# Mutations in a nanobody modelled against a Bifidobacterium endonuclease

The starting design is a 112-residue nanobody (VHH) that sits against a helix and the adjoining loop of an endonuclease from Bifidobacterium. All structures and outcomes are computed, and none has been tested experimentally.

Target sequence: MLDRNWRSRYGELDVVALSPERTVLFVEVKTRRGIRYGVPQEAVTARKQANLRRAGVQWLLAAEHRLSHNGIRFDVISIVVPAGGKPVVRHIREAF

Starting nanobody: EVQLVESGGGLVQAGGSLRLSCVASGIIIKNNVMAWYRQPPGNERDWVATIYKDLGEYADSVKGRFTVSRDNAKNTLYLQMNSLEPEDTATYYCWDNYRQIWGQGTLVTVSS

Predicted starting complex, target first:
């Protein structure tokens, strides 16, 4: 893990990680509790996506984060905790 | 081998326009984080603009006057510079974030 809870003027990056393939991962973690089983979790809005992309670029521009890498990717980890059920975790690679 | 080659610099009068090009070889730039920097004579290298996909960001000093863009078919990054001022005089560098590669630079001189 390269970083977590990193703040920019565009918002906060929840997790910054480097894959074994040297892809820099910007991961948004979403948790919803008490929703009915089977109700779709809200997607990251287009505005939020744009802001996260800008924040990710700002992270890469900082001198302390200058590293050679093979690309960037924006992922979502969705955690749904239904009432009376087990948590469901989904990792959506390249969500946006 | 990865190379970035800037061109399009030159002498221009204040109020004029130039378009800089940065041709990339050895990498495909369409999804890269790419940037333009400039180094005024006797000063440090300053950030000018960044592009990632369709998202462009600009230094306050150039916002509204400069536009960064990319032609994926030509694997080329552009900087359109309008309403040039003498303080825009600098060597302009193209930079690729992925490989941490700089171009050689292209000199822009803006006369009053």
């Amino acid at each position: 893990m390269l970083d977590r809870n990193w703040r920019s003027r565009y918002g906060e990056l929840d997790v910054v990680a480097l894959s074994p393939e040297r892809t820099v991962l910007f991961v948004e973690v979403k948790t919803r509790r008490g929703i009915r089983y089977g109700v779709p979790q809200e997607a990251v809005t287009a505005r939020k996506q744009a802001n996260l992309r800008r924040a990710g670029v700002q992270w890469l521009l900082a001198a302390e984060h200058r590293l050679s890498h093979n690309g960037i990717r924006f992922d979502v980890i969705s955690i749904v905790v239904p009432a009376g059920g087990k948590p469901v975790v989904r990792h959506i690679r390249e969500a946006f | 081998e990865v190379q970035l080659v800037e061109s399009g610099g030159g002498l221009v009068q204040a109020g004029g326009s130039l378009r800089l090009s940065c041709v990339a070889s050895g990498i495909i730039i369409k999804n890269n984080v790419m940037a333009w920097y400039r180094q005024p004579p006797g000063n440090e290298r300053d950030w000018v603009a960044t592009i990632y996909k369709d998202l462009g960001e600009y230094a306050d000093s150039v916002k509204g006057r400069f536009t960064v863009s990319r032609d994926n078919a030509k694997n080329t990054l552009y900087l359109q510079m309008n309403s040039l001022e003498p303080e825009d005089t600098a060597t302009y560098y193209c930079w690729d974030n992925y490989r941490q590669i700089w171009g050689q630079g292209t000199l822009v001189t803006v006369s009053s």

Residues are numbered sequentially along each chain, not by an antibody scheme. The binder's CDR2 lies on the target helix, around Arg53, Arg54 and Val57, and reaches target Arg9, Tyr10 and Ile72. CDR3 touches target Leu60 and Leu61 and follows the loop from Arg66 to Gly71. Every mutation is in the binder, and each mutant is made from, and compared with, the best design so far.

## Lys53Gln+Gly56Glu

Neither of these CDR2 residues has a steady contact with the target. The mutant is superior by the score and is carried forward. Gln53 hydrogen-bonds to target Arg53, binder Asp54 gains a salt bridge to the same arginine, and Glu56 grazes target Arg54. Making CDR2 more negative probably suits these arginines, although the credit cannot be divided between the mutations.

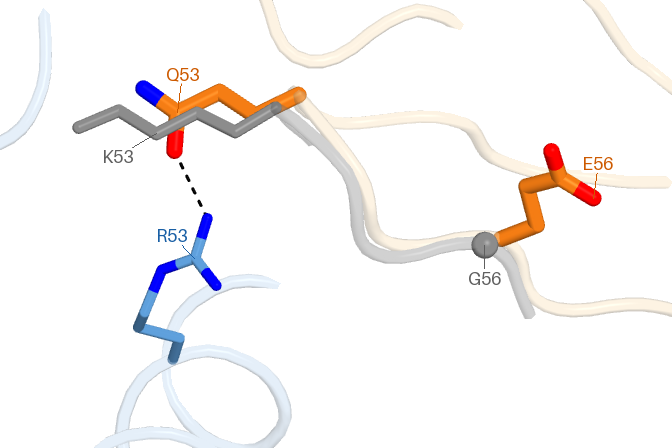
Lys53Gln+Gly56Glu beside target Arg53, with old side chains in gray, new ones in orange and target residues in blue. These views use one predicted model apiece and draw its polar contacts as dashes; the text follows the consensus of the predictions, so the two can differ.

## Tyr52Asp+Leu55Tyr

Binder Tyr52 rests on target Val57 and Ile72, and Leu55 on target Arg53 and Arg54. The pair is predicted to be very harmful, and the mutant cannot be placed reliably. A short carboxylate is a plausible misfit for the nonpolar patch, but the bulkier Tyr55 may also contribute.

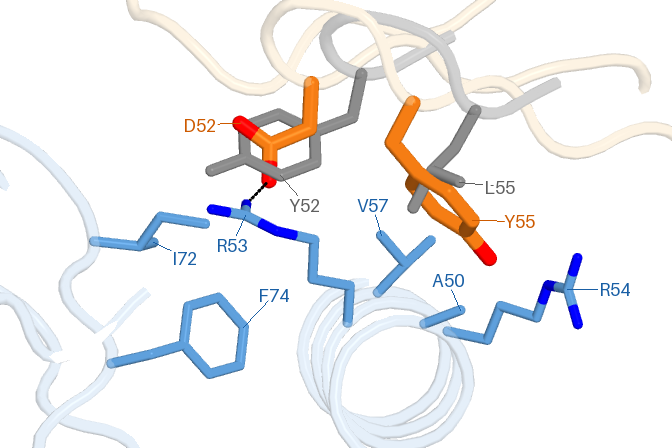
Tyr52Asp+Leu55Tyr with target Arg53, Arg54, Val57 and Ile72.

## Arg99Phe

In CDR3, Arg99 hydrogen-bonds to target Asn70. The mutant is far inferior by the score, and its position on the target is uncertain. Phenylalanine cannot make that bond and may suit this polar loop poorly.

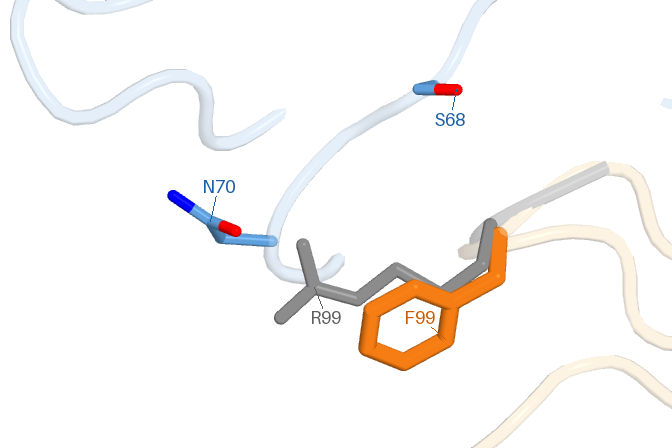
Arg99Phe near target Ser68 and Asn70.

## Asp54Lys

Binder Asp54 forms the salt bridge with target Arg53. Reversing its charge is predicted to be harmless but brings no gain, so Asp54 stays. Lys54 makes no lasting contact, and binder Gln53 loses its hydrogen bond to the arginine. Both interactions therefore seem dispensable.

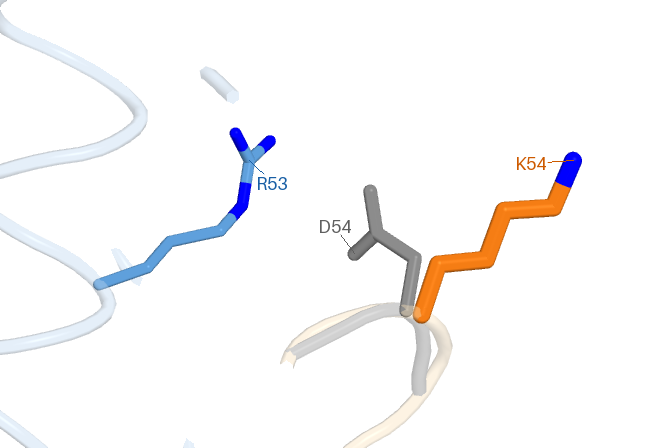
Asp54Lys beside target Arg53.

## Tyr98Leu+Gln100Arg

Binder Tyr98 pairs backbone to backbone with target His69 and lies against His69, Asn70 and Gly71. Gln100 touches target Arg66 and Leu67 and hydrogen-bonds to the Leu67 backbone. The mutant is much inferior by the score, with no dependable binding pose. A positive charge beside target Arg66 could be responsible, but neither mutation is tested alone.

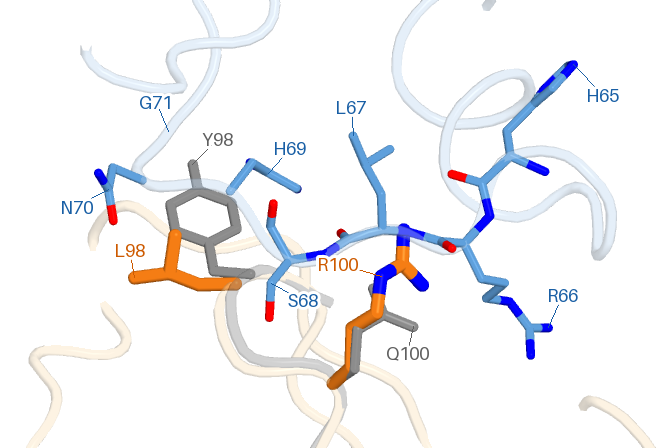
Tyr98Leu+Gln100Arg, overlaid on the earlier design's pose, along the target loop from His65 to Gly71.

## Tyr52Arg+Asp54Asn

Binder Tyr52 covers target Val57 and Ile72, while Asp54 pairs with target Arg53. These mutations are predicted to be strongly harmful and leave the pose unresolved. Since position 54 tolerates lysine, the likelier cause is binder Arg52, which would bring charge to a nonpolar patch flanked by arginines.

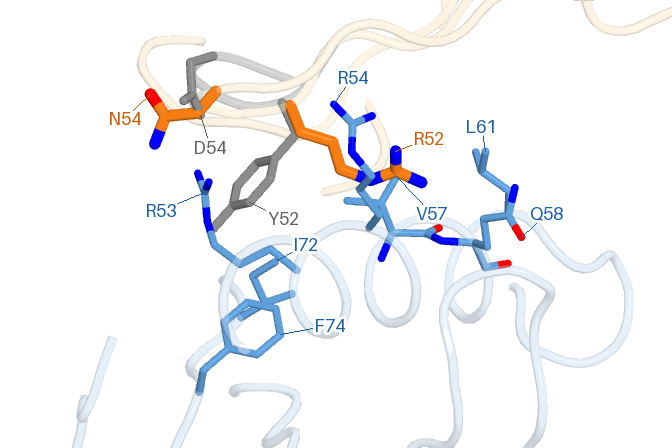
Tyr52Arg+Asp54Asn, overlaid on the earlier design's pose, with target Arg53, Arg54, Val57 and Ile72.

## Trp95Glu

Trp95 of CDR3 lies against target Leu61 and Arg66. By the score, the mutant is far inferior. Glu95 forms a salt bridge with Arg66, but contacts shift elsewhere: binder Val33 leaves target Val57, and Asn97 loses its bond to the target Leu60 backbone. The charge pair apparently cannot replace the broad indole surface.

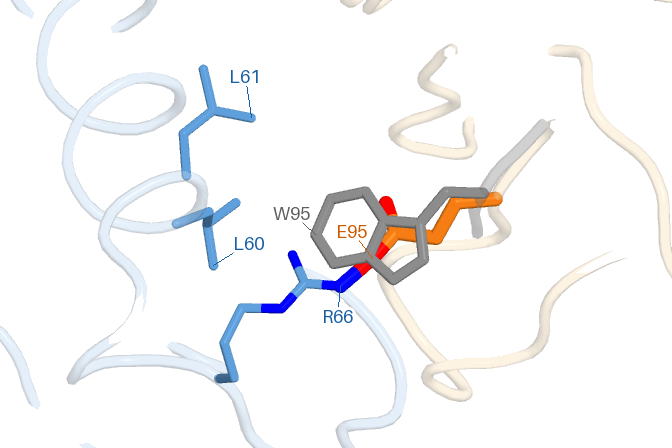
Trp95Glu among target Leu60, Leu61 and Arg66.

## Tyr98Phe

Binder Tyr98 contacts target His69 through Gly71. Removing its hydroxyl is predicted to be harmless, with no advantage, and is not adopted. Phe98 keeps the same packing and the backbone bond to His69, so the hydroxyl seems to add little.

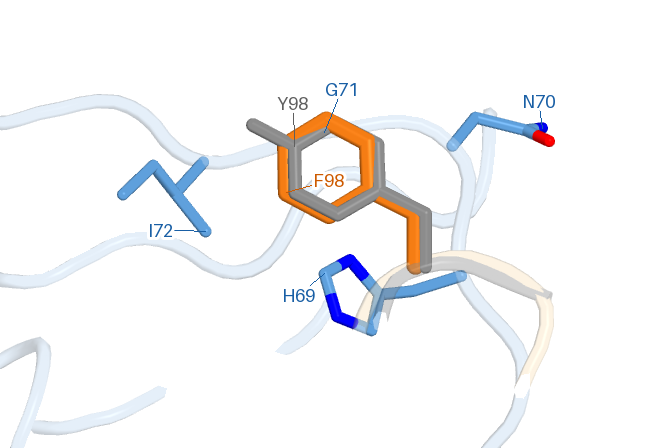
Tyr98Phe beside target His69, Asn70 and Gly71.

## Trp95Tyr+Tyr98Thr

Binder Trp95 contacts target Leu61 and Arg66, and Tyr98 follows the target loop. The combination is predicted to be harmful. Tyr95 only brushes Arg66. Thr98 keeps the backbone pairing with target His69 but leaves Asn70 and Gly71, and binder Asn97 loses its bond to His69. Reduced packing at 95 is a plausible cause, though it is not isolated.

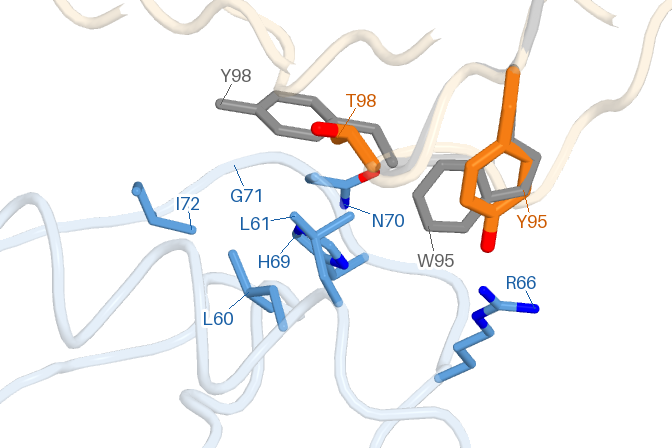
Trp95Tyr+Tyr98Thr with target Leu61, Arg66 and His69.

## Tyr52Trp+Glu57Met

Binder Tyr52 sits on target Val57 and Ile72. Glu57 touches and hydrogen-bonds to target Tyr10 and forms a salt bridge with target Arg54. The pair is predicted to be helpful and joins the best design so far.

Trp52 extends the packing to target Arg53 and Phe74, while Met57 lies against target Tyr10, Arg54 and Val57. In the framework, Trp47 now meets target Leu61 and Asp60 pairs with target Arg9. Wider nonpolar coverage probably outweighs the lost polar bonds.

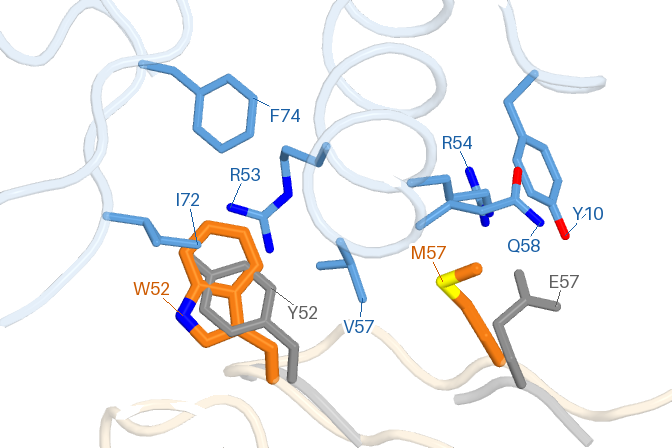
Tyr52Trp+Glu57Met with target Tyr10, Arg53, Arg54, Val57, Ile72 and Phe74.

## Met57Ile+Arg99Glu

Binder Met57 spans target Tyr10, Arg54 and Val57, whereas Arg99 now only skims target Ser68, His69 and Asn70. This mutant is inferior by the score. Of methionine's three partners, Ile57 keeps only Arg54, and Glu99 just grazes Ser68. The shorter, branched isoleucine may lack the reach, although the charge reversal could also matter.

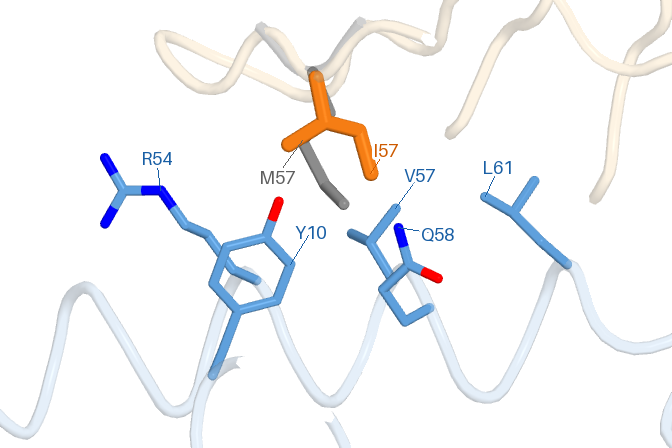
Met57Ile with target Tyr10, Arg54 and Val57.

## Trp52Tyr+Tyr98Gln

Binder Trp52 touches target Arg53, Val57, Ile72 and Phe74, and Tyr98 touches His69 through Gly71. The mutant is about level by the score and is not kept. Tyr52 retreats to Val57 and Ile72, while Gln98 retains the backbone bond to His69. Either both mutations matter little or their effects cancel.

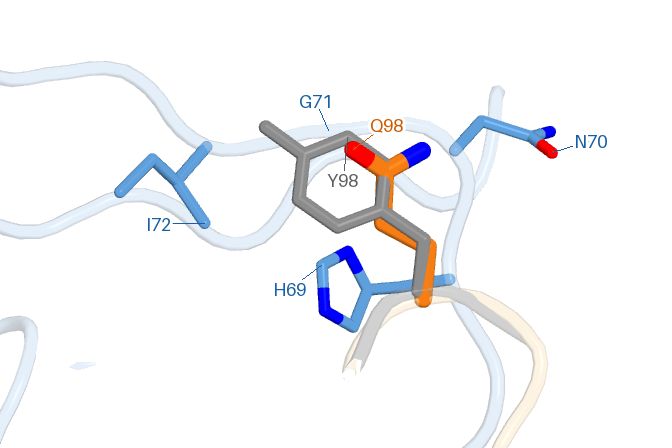
Tyr98Gln beside target His69, Asn70 and Gly71.

## Tyr98Asn

Binder Tyr98 still lies along target His69, Asn70 and Gly71. The mutant is superior by the score and becomes the best design so far. Asn98 touches only His69 and preserves the backbone bond. The contacts do not explain the gain, but they suggest that the backbone pairing needs no ring beside it.

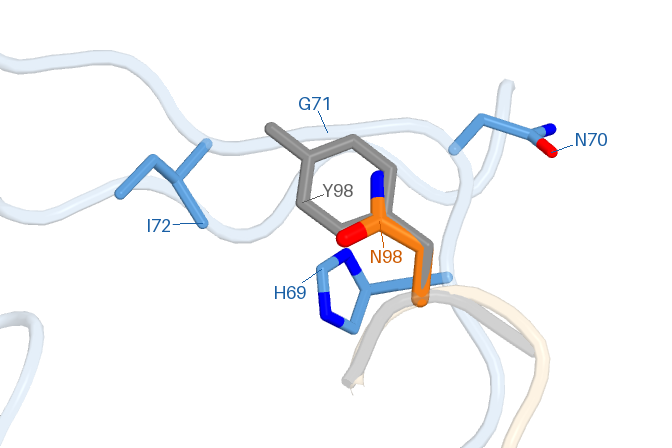
Tyr98Asn beside target His69, Asn70 and Gly71.

## Thr50Arg

Thr50 of CDR2 touches target Val57. Arginine here is predicted to be very harmful. It reaches target Gln58 and Leu61 as well as Val57, while binder Met57 loses contact with Gln58. A long, charged side chain probably crowds this largely nonpolar part of the interface.

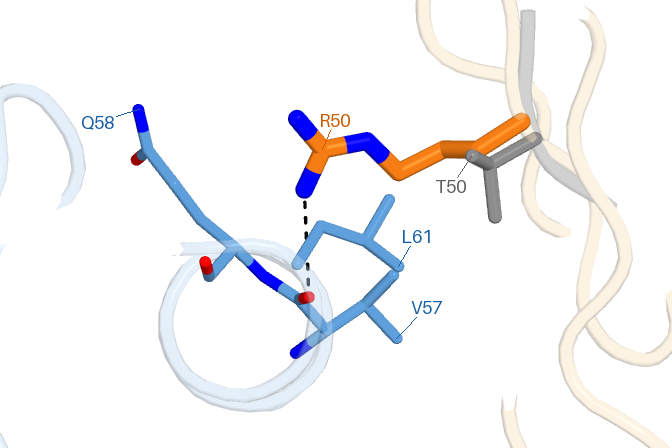
Thr50Arg against target Val57, Gln58 and Leu61.

## Val33Leu

Val33 of CDR1 is in marginal contact with target Val57, Leu60 and Ile72. The mutation is predicted to be harmless, without benefit, and Val33 stays. Leu33 packs against all three, but binder Thr50 loses Val57, which may offset the closer fit.

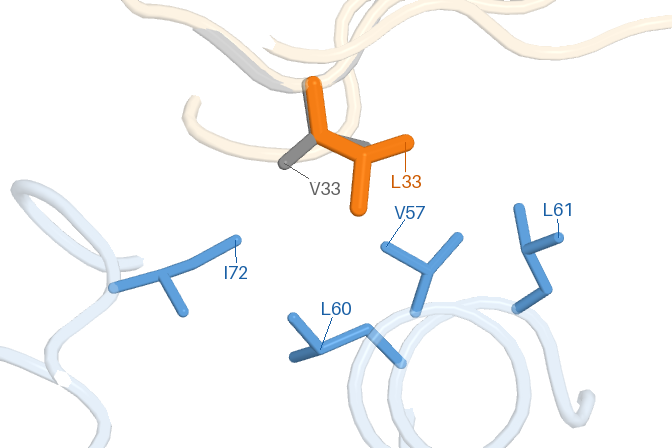
Val33Leu with target Val57, Leu60 and Ile72.

## Gln53Glu+Leu55Met

Binder Gln53 hydrogen-bonds to target Arg53, and Leu55 rests on target Arg53, Arg54 and Val57. Although both mutations look conservative, the mutant is far inferior by the score and has no reliable pose. With no contacts to inspect, the cause remains open.

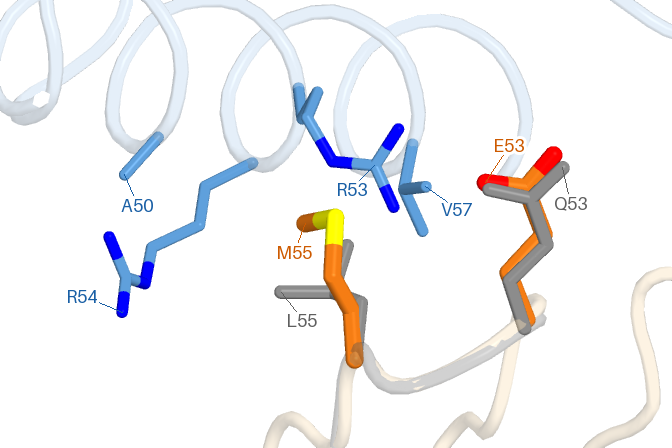
Gln53Glu+Leu55Met, overlaid on the earlier design's pose, with target Arg53, Arg54 and Val57.

## Leu55Tyr+Trp95Asp

Binder Leu55 lies on the target helix, and Trp95 against target Arg66. Together the mutations are predicted to be strongly harmful. Tyr55 reaches target Ala50 and hydrogen-bonds to target Arg53, but leaves Val57, and binder Gln53 loses its bond to that arginine. Asp95 forms a salt bridge with Arg66. The result echoes Trp95Glu, so losing the indole probably contributes.

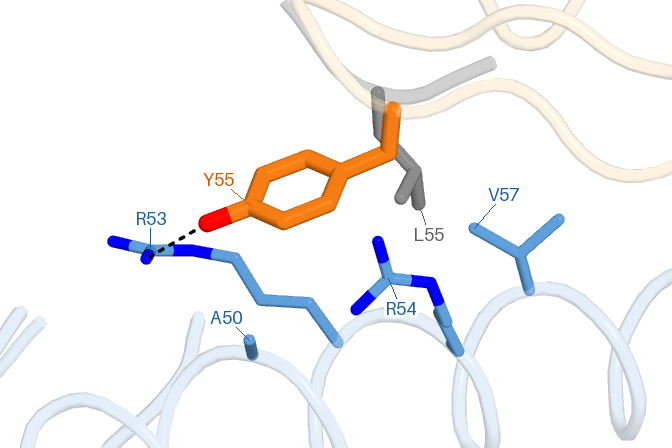
Leu55Tyr with target Ala50, Arg53, Arg54 and Val57.

## The final design

The best design overall carries Tyr52Trp+Lys53Gln+Gly56Glu+Glu57Met+Tyr98Asn. It is far superior to the starting design by the score, and its interface is predicted with confidence.

Final nanobody: EVQLVESGGGLVQAGGSLRLSCVASGIIIKNNVMAWYRQPPGNERDWVATIWQDLEMYADSVKGRFTVSRDNAKNTLYLQMNSLEPEDTATYYCWDNNRQIWGQGTLVTVSS

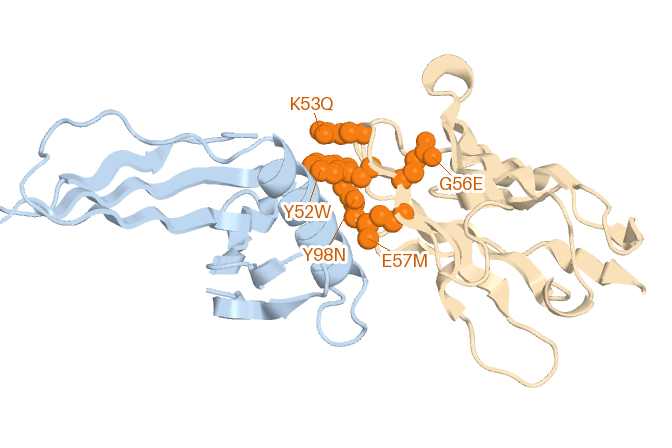
The final complex, with the target in pale blue, the binder in pale orange and side chains that differ from the start as orange spheres.

## What this target wants from a binder

Around target Val57, Ile72 and Phe74 and the nearby arginine stems, the predictions favor nonpolar coverage: an aromatic residue at binder position 52, leucine at 55 and a long, flexible methionine at 57. Every mutant that replaces Leu55 fares much worse, though each carries a second mutation. Beside target Arg53, neutral Gln53 is favored in combination with Glu56, while the charge at binder position 54 matters little.

Along the target loop, the predictions favor Trp95 against Arg66, with Asn97 and Gln100 hydrogen-bonding to the target backbone. Position 98 pairs with target His69 through its own backbone, and the small, polar asparagine does best there.

The predictions argue against charged residues at binder positions 50, 52 and 95, and against phenylalanine in place of Arg99. Although this surface is rich in arginine, trading Trp95 for a salt bridge is predicted to cost far more than it gains.